# Mutations at the interface of a nanobody designed against bacterial thioredoxin

Target, bacterial thioredoxin: MEHLTLDTFKTKVFDFENSKEWKFEGDKPCIIDFYADWCGPCKMVAPILEELSKEYDGKVDIYKIDTEKEQELAGVFGIRSIPSILFVPMNAQPQMAAGALPKNAFEQAIKEVLSVEK

Starting binder, a nanobody (VHH): QVQLQESGGGVVGPGGSLRLACAFSGRLRRITELAWFRQTPGEERDFVAAIYVYVVEISYGDFVEGRFTITRDNAKNTVNLQMNFLKPEDTADYYCAAIEYSPSGNWEYYWGQGTQVTVSS

The site on the target comprised a loop running from Phe14 to Trp22, a helix carrying Glu72, Gly75, Val76 and Phe77, the adjoining loop with Arg80, and a segment entering a strand at Gln93, Pro94 and Gln95. It thus offered hydrophobic surface, charged side chains and accessible backbone. Residues are numbered sequentially along each chain, not by an antibody scheme.

Every structure and binding outcome described here was computed, not measured. Each candidate was made from the best design up to that point, called the baseline, and compared with it.

## Candidate 1

Binder arginine 30 was mutated to asparagine, and proline 103 to leucine. Arg30, in CDR1, had rested against target Phe16 and Glu17 and formed salt bridges with Glu17 and Glu72. Pro103, in CDR3, had only grazed Glu72.

Carrying both mutations, the binder was predicted to interact far more weakly than the baseline. It could not be placed reliably on the target. Loss of the positive charge between the glutamates was a plausible cause, although the two mutations were not separated.

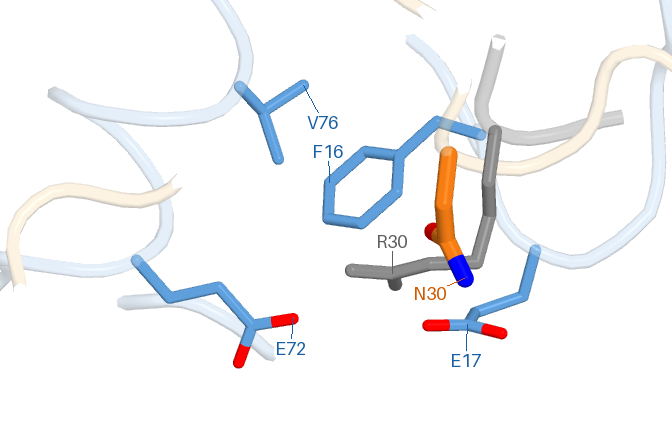
Arginine 30 (gray) to asparagine (orange), with the variant laid onto the earlier pose near target Phe16, Glu17, Glu72 and Val76 (blue). These views use one predicted model apiece and draw its polar contacts as dashes; the text counts only contacts that most of the models share.

## Candidate 2

In CDR3, serine 102, which had no lasting contact with the target, was mutated to glycine.

The prediction marked this as probably a much worse binder. Gly102 made no stable contact either, while binder Trp107 lost its packing against target Gly75 and binder Val55 gained contact with target Pro94. Glycine may have loosened the loop that positioned Trp107.

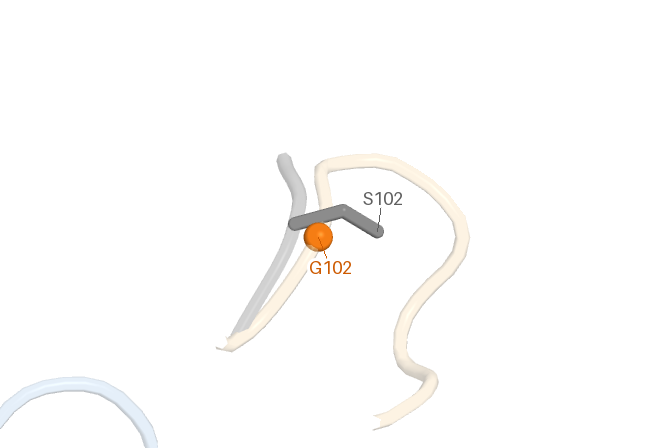
Serine 102 to glycine, with no target residue near enough to be drawn.

## Candidate 3

Two CDR1 mutations were combined: leucine 28 to isoleucine and threonine 32 to leucine. Leu28 had lain against target Lys20, and Thr32 against target Val76.

What the pair did was sharply reduce predicted binding. No dependable binding geometry emerged. Altered branching at position 28 or extra bulk at position 32 could have spoiled the fit.

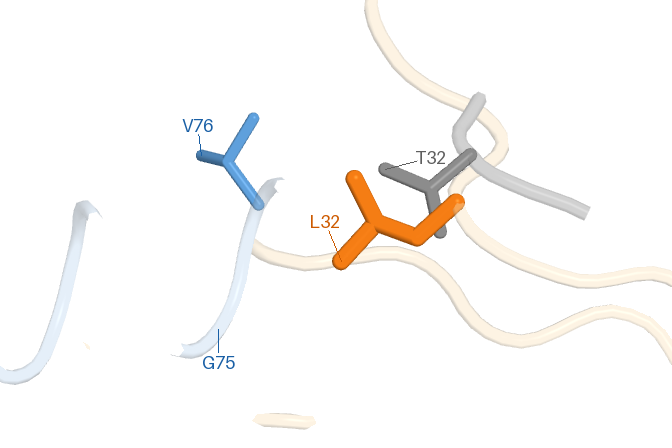
Threonine 32 to leucine, beside target Gly75 and Val76.

## Candidate 4

Binder arginine 30, the salt-bridge partner of target Glu17 and Glu72, was mutated to histidine.

The His30 variant was computed to be a far weaker binder than the baseline, and its position on the target was uncertain. Histidine is shorter than arginine and mostly uncharged at neutral pH, so this single mutation suggested that the acidic pair called for reach and positive charge.

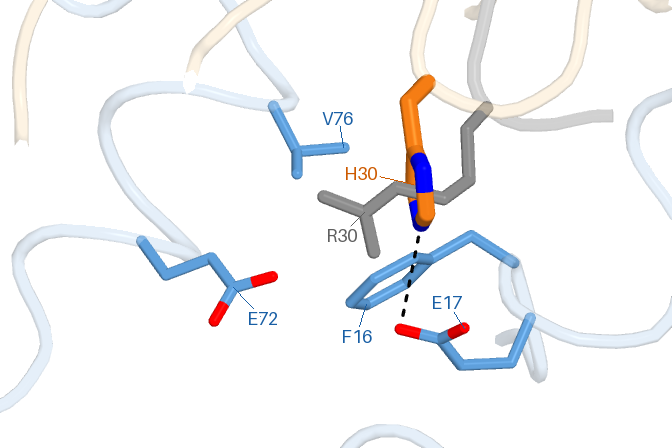
Arginine 30 to histidine, with target Phe16, Glu17, Glu72 and Val76.

## Candidate 5

In CDR2, valine 56 was mutated to threonine. The valine had packed against target Gln93 and Gln95, with a hydrogen bond from its backbone to that of Pro94.

With threonine, the binder formed a weaker modelled interaction than the baseline. The backbone bond survived and binder Val55 gained contact with Pro94, but packing against the glutamines disappeared. Threonine replaces a valine methyl with a hydroxyl, so the position appeared to prefer a nonpolar surface.

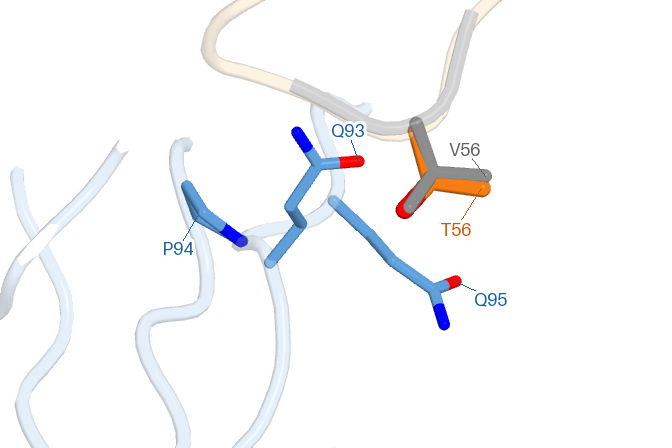
Valine 56 to threonine, alongside target Gln93, Pro94 and Gln95.

## Candidate 6

The same binder residue was next shortened, valine 56 to alanine, removing the methyl groups from a side chain that had touched target Gln93 and Gln95.

This was assessed as probably a far worse binder. No reliable complex was obtained. Valine's bulk and its preference for an extended backbone may both have supported the pairing with target Pro94.

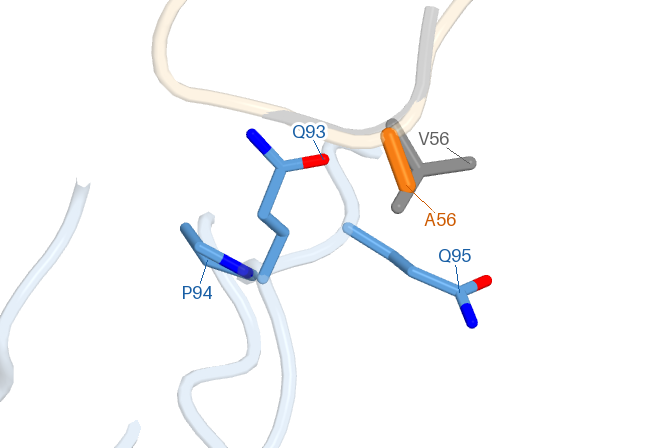
Valine 56 to alanine, alongside target Gln93, Pro94 and Gln95.

## Candidate 7

In CDR3, tyrosine 101 was mutated to serine. The tyrosine had rested on Glu72 and Gly75 of the target helix.

The effect was a large drop in predicted binding, with no trustworthy placement from which to read new contacts. A small polar side chain probably offered too little nonpolar surface to cover the helix.

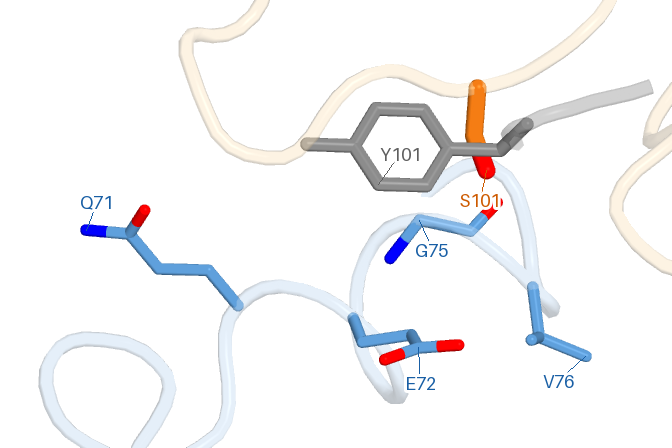
Tyrosine 101 to serine, facing target Gln71, Glu72, Gly75 and Val76.

## Candidate 8

Binder arginine 29 was mutated to proline, and tyrosine 101 to phenylalanine. Arg29 had only brushed target Phe16, Glu17, Ser19 and Lys20, whereas Tyr101 had packed against Glu72 and Gly75.

This double variant was predicted to bind far more weakly than the baseline and lacked a well-defined docking position. Proline may have distorted CDR1, or the tyrosine hydroxyl may have mattered. The result did not distinguish between these explanations.

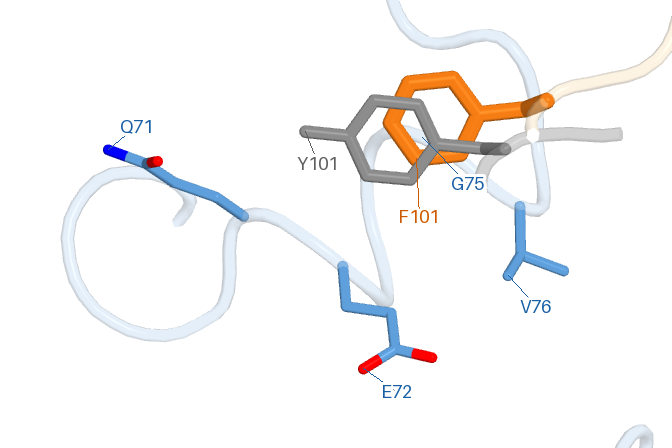
Tyrosine 101 to phenylalanine, facing target Gln71, Glu72, Gly75 and Val76.

## Candidate 9

This candidate combined threonine 32 to aspartate in CDR1 with valine 55 to tyrosine in CDR2. The original residues had touched target Val76 and Phe77, respectively.

Carrying these mutations, the binder had a far weaker computed interaction than the baseline, and its contacts could not be established. Either a charge beside Val76 or a bulky ring crowded against Phe77 could have been responsible.

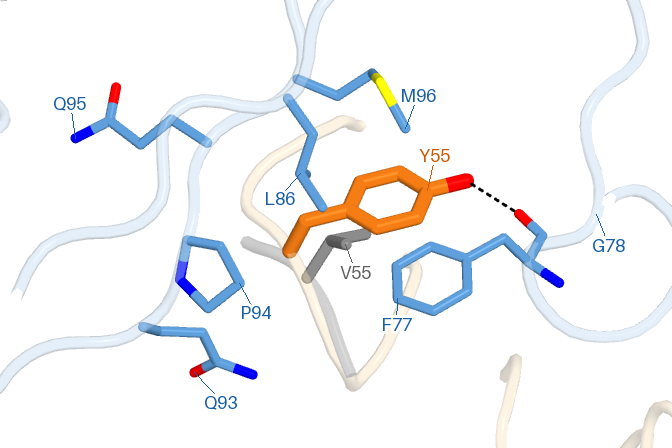
Valine 55 to tyrosine, among target residues including Phe77, Leu86, Pro94 and Gln95.

## Candidate 10

In CDR3, tryptophan 107, which had lain over target Gly75, was mutated to glutamine.

The model indicated a much worse binder, with no settled orientation on the target. Glycine leaves a flat, exposed patch on a helix, which an aromatic ring probably covered better than a flexible polar chain could.

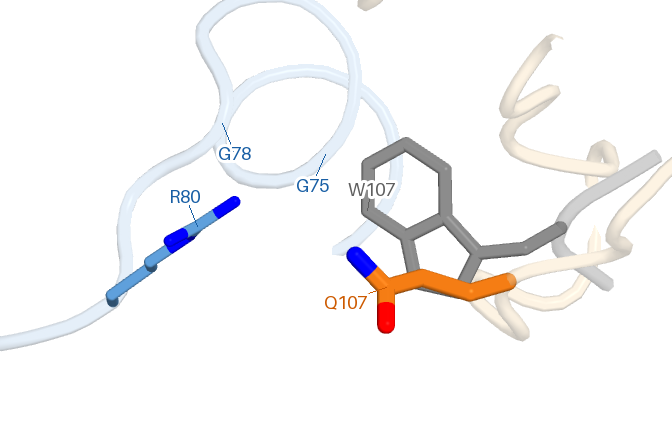
Tryptophan 107 to glutamine, near target Gly75, Gly78 and Arg80.

## Candidate 11

With the starting design still the baseline, binder arginine 29 was mutated to leucine. The arginine had made only glancing contact with target Phe16, Glu17, Ser19 and Lys20.

What leucine did was boost predicted binding, and this candidate became the baseline. Leu29 packed against target Glu17, Asn18, Ser19 and Lys20. Although these residues are polar, their backbone and side-chain carbons apparently provided a good seat for a compact hydrophobic group.

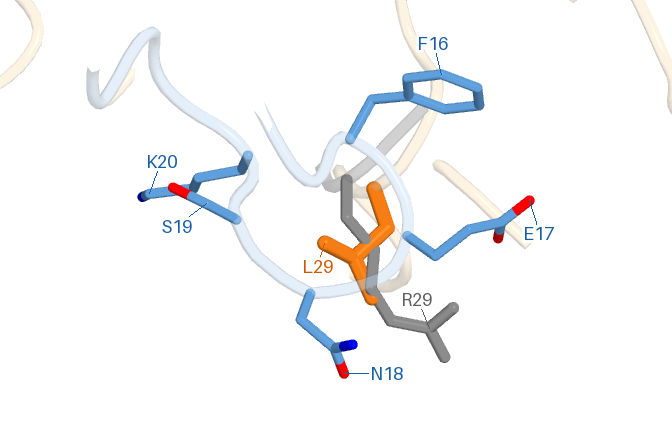
Arginine 29 to leucine, beside the target loop from Phe16 to Lys20.

## Candidate 12

Binder tryptophan 107, which in the new baseline touched target Gly75 and Gly78, was mutated to tyrosine.

The Tyr107 variant was about equal to the baseline in predicted binding and was not adopted. Tyrosine lost the Gly78 contact but still covered Gly75 and hydrogen-bonded to its backbone, while binder Tyr101 gained contact with target Val76. These gains may have offset the smaller ring.

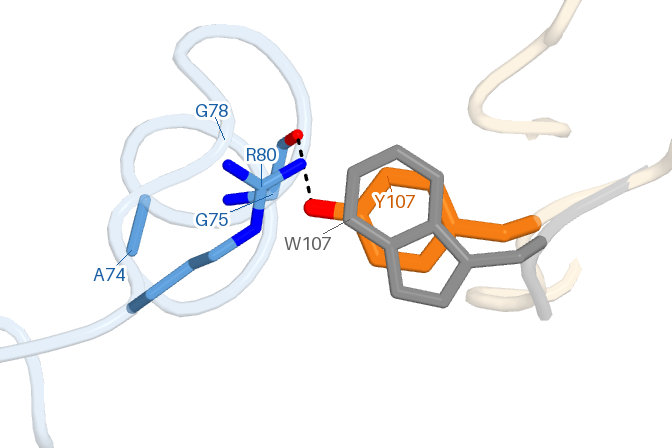
Tryptophan 107 to tyrosine, near target Ala74, Gly75, Gly78 and Arg80.

## Candidate 13

In CDR3, serine 104 was mutated to glycine. The serine had not touched the target consistently.

With this mutation, the binder was expected to interact more weakly than the baseline. Gly104 also lacked a persistent partner, so contacts did not explain the result. Greater loop flexibility was one possibility.

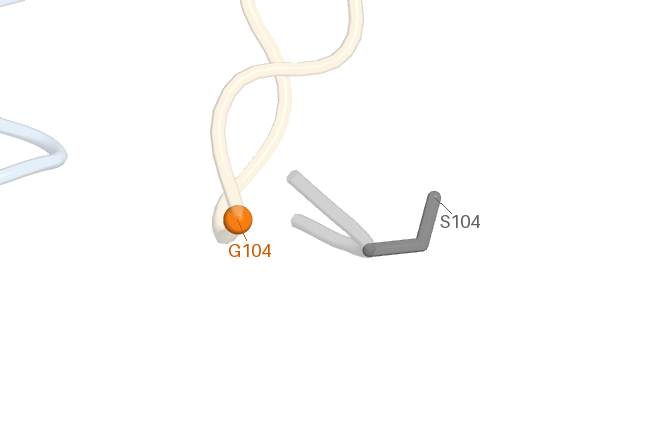
Serine 104 to glycine, with the old binder laid onto the new pose and no target residue close enough to show.

## Candidate 14

In CDR2, valine 53 was mutated to threonine. Its backbone had formed a hydrogen bond with target Gln93.

The calculation pointed to a far worse binder and gave no credible arrangement of the complex. Threonine could in principle make the same backbone bond, so that contact did not account for the loss. The added hydroxyl may have disturbed local packing.

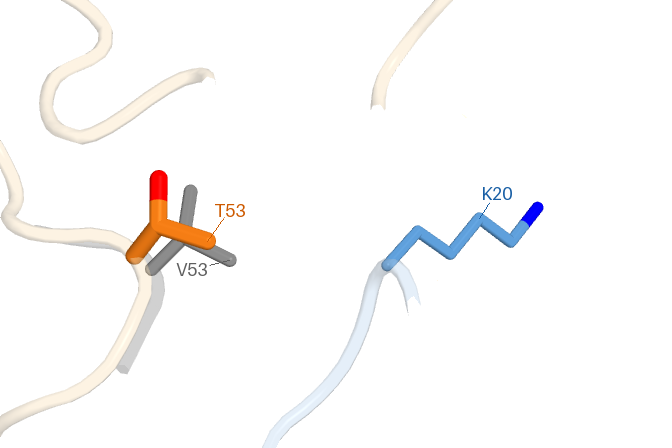
Valine 53 to threonine, with target Lys20.

## Candidate 15

Binder leucine 29, seated against target residues Glu17 through Lys20, was mutated to phenylalanine.

The mutation greatly reduced modelled binding and left the binding mode unresolved. The larger, rigid ring probably did not fit where leucine had, suggesting that hydrophobicity alone was insufficient.

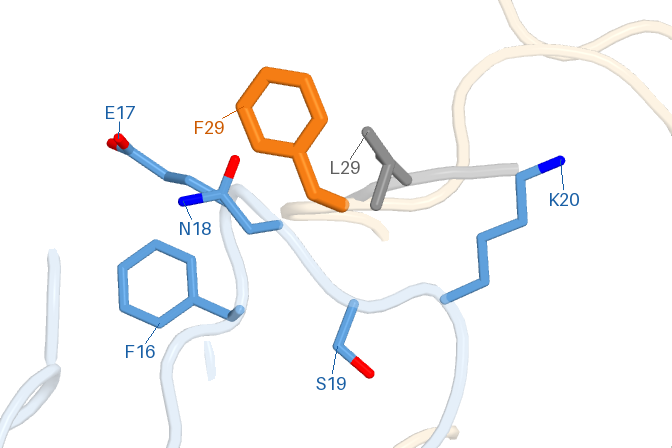
Leucine 29 to phenylalanine, beside the target loop from Phe16 to Lys20.

## Candidate 16

In CDR2, tyrosine 52 was mutated to histidine. The tyrosine had made no sustained contact with the target.

The His52 variant was predicted to be a stronger binder than the baseline and replaced it, retaining Leu29. His52 hydrogen-bonded to the backbone of target Val76. Nearby, binder Tyr54 gained a backbone hydrogen bond to target Gln93, and binder Val55 reached target Leu86. The smaller ring seemed to place a hydrogen-bonding nitrogen near the end of the helix while letting CDR2 settle.

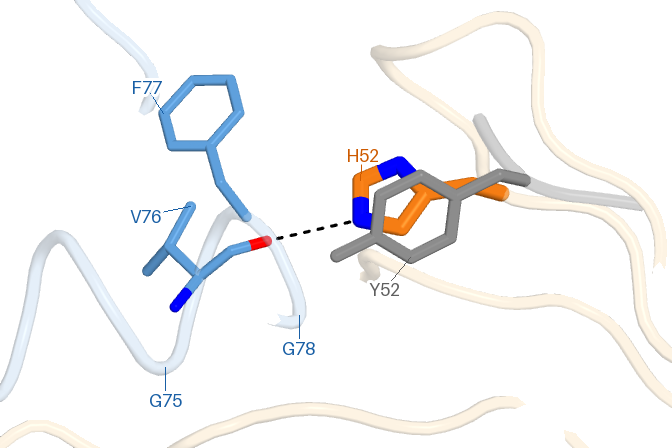
Tyrosine 52 to histidine, with target Gly75, Val76, Phe77 and Gly78.

## Candidate 17

Two CDR3 mutations were made together: tyrosine 101 to valine and tryptophan 107 to tyrosine. Tyr101 had contacted target Glu72 and Gly75, and Trp107 had covered Gly75.

Carrying both, the binder formed a stronger predicted interaction than the baseline, and both were carried forward. Val101 packed against target Gly75 and Val76, while Tyr107 lay on Gly75 and hydrogen-bonded to its backbone. Binder Tyr54 lost contact with target Phe77, as did binder Val55 with target Leu86.

Tyr107 alone had been roughly neutral in candidate 12, which hinted that the gain came from valine's nonpolar fit to the helix. That comparison preceded His52, however, and Val101 was not tested alone, so a joint effect remained possible.

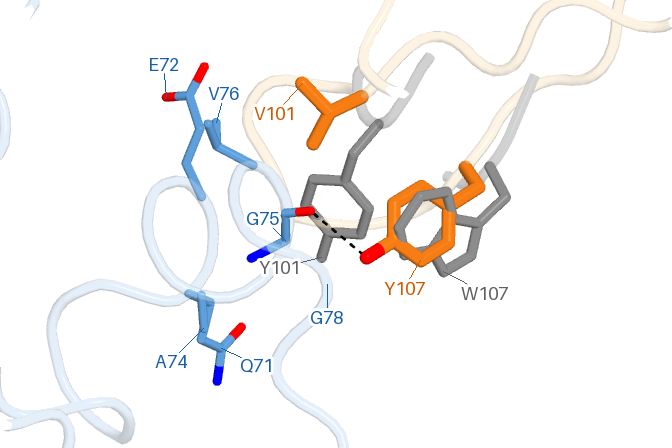
Tyrosine 101 to valine and tryptophan 107 to tyrosine, with target residues including Glu72, Gly75, Val76 and Gly78.

## Candidate 18

Binder leucine 29 was mutated to proline. The leucine had packed along target Glu17, Asn18, Ser19 and Lys20.

The prediction marked this as probably a worse binder, and leucine was kept. Pro29 touched only Ser19, and the salt bridge from binder framework Arg72 to target Glu21 was lost. Binder Arg30 gained packing and a backbone-to-backbone hydrogen bond with target Phe16, apparently too little to make up for the poorer coverage of the loop.

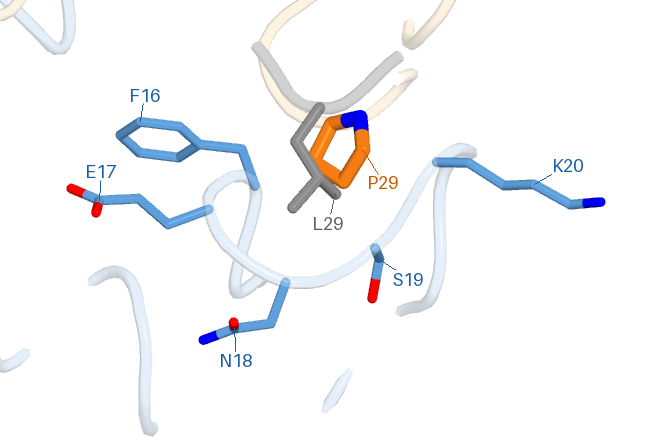
Leucine 29 to proline, beside the target loop from Phe16 to Lys20.

## Final design

Candidate 17 was the best design overall. It carried arginine 29 to leucine, tyrosine 52 to histidine, tyrosine 101 to valine and tryptophan 107 to tyrosine. Its predicted binding was far better than that of the starting nanobody, and its interface was modelled with confidence.

Final sequence: QVQLQESGGGVVGPGGSLRLACAFSGRLLRITELAWFRQTPGEERDFVAAIHVYVVEISYGDFVEGRFTITRDNAKNTVNLQMNFLKPEDTADYYCAAIEVSPSGNYEYYWGQGTQVTVSS

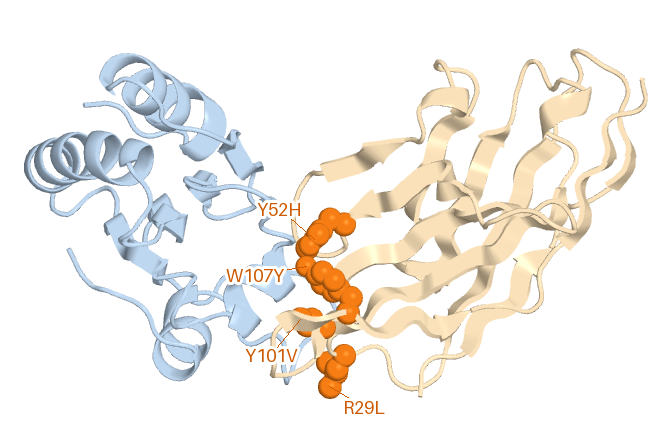
The final complex, with the target in pale blue, the binder in pale orange and the side chains that differ from the start as orange spheres.

## What the target wanted from a binder

At the target loop around Glu17, the predictions favored a medium-sized aliphatic side chain at binder position 29, where leucine outperformed arginine, phenylalanine and proline. Beside it they favored a long, positively charged Arg30 bridging target Glu17 and Glu72.

Along the target helix, they favored nonpolar cover combined with hydrogen bonds to backbone. Binder Val101 covered Gly75 and Val76, His52 bonded to Val76, and position 107 supplied an aromatic ring over Gly75. At the target segment from Gln93 to Gln95, they favored valines at binder positions 53 and 56, whose backbones formed hydrogen bonds.

Binder Tyr54, against target Phe14, Phe16 and Val76, also contributed to the interface, as did framework Arg72 and Asn77 at target Glu21 and Lys20, but none was varied. Binder Leu28, Thr32 and Val55 were changed only in double mutants, leaving their individual requirements open.

The predictions disfavored removing the charge at binder position 30, placing serine at 101 or glutamine at 107, adding polarity at 53 or 56, and shrinking 56. They also disfavored glycine at 102 and 104, even though neither position was in regular contact with the target.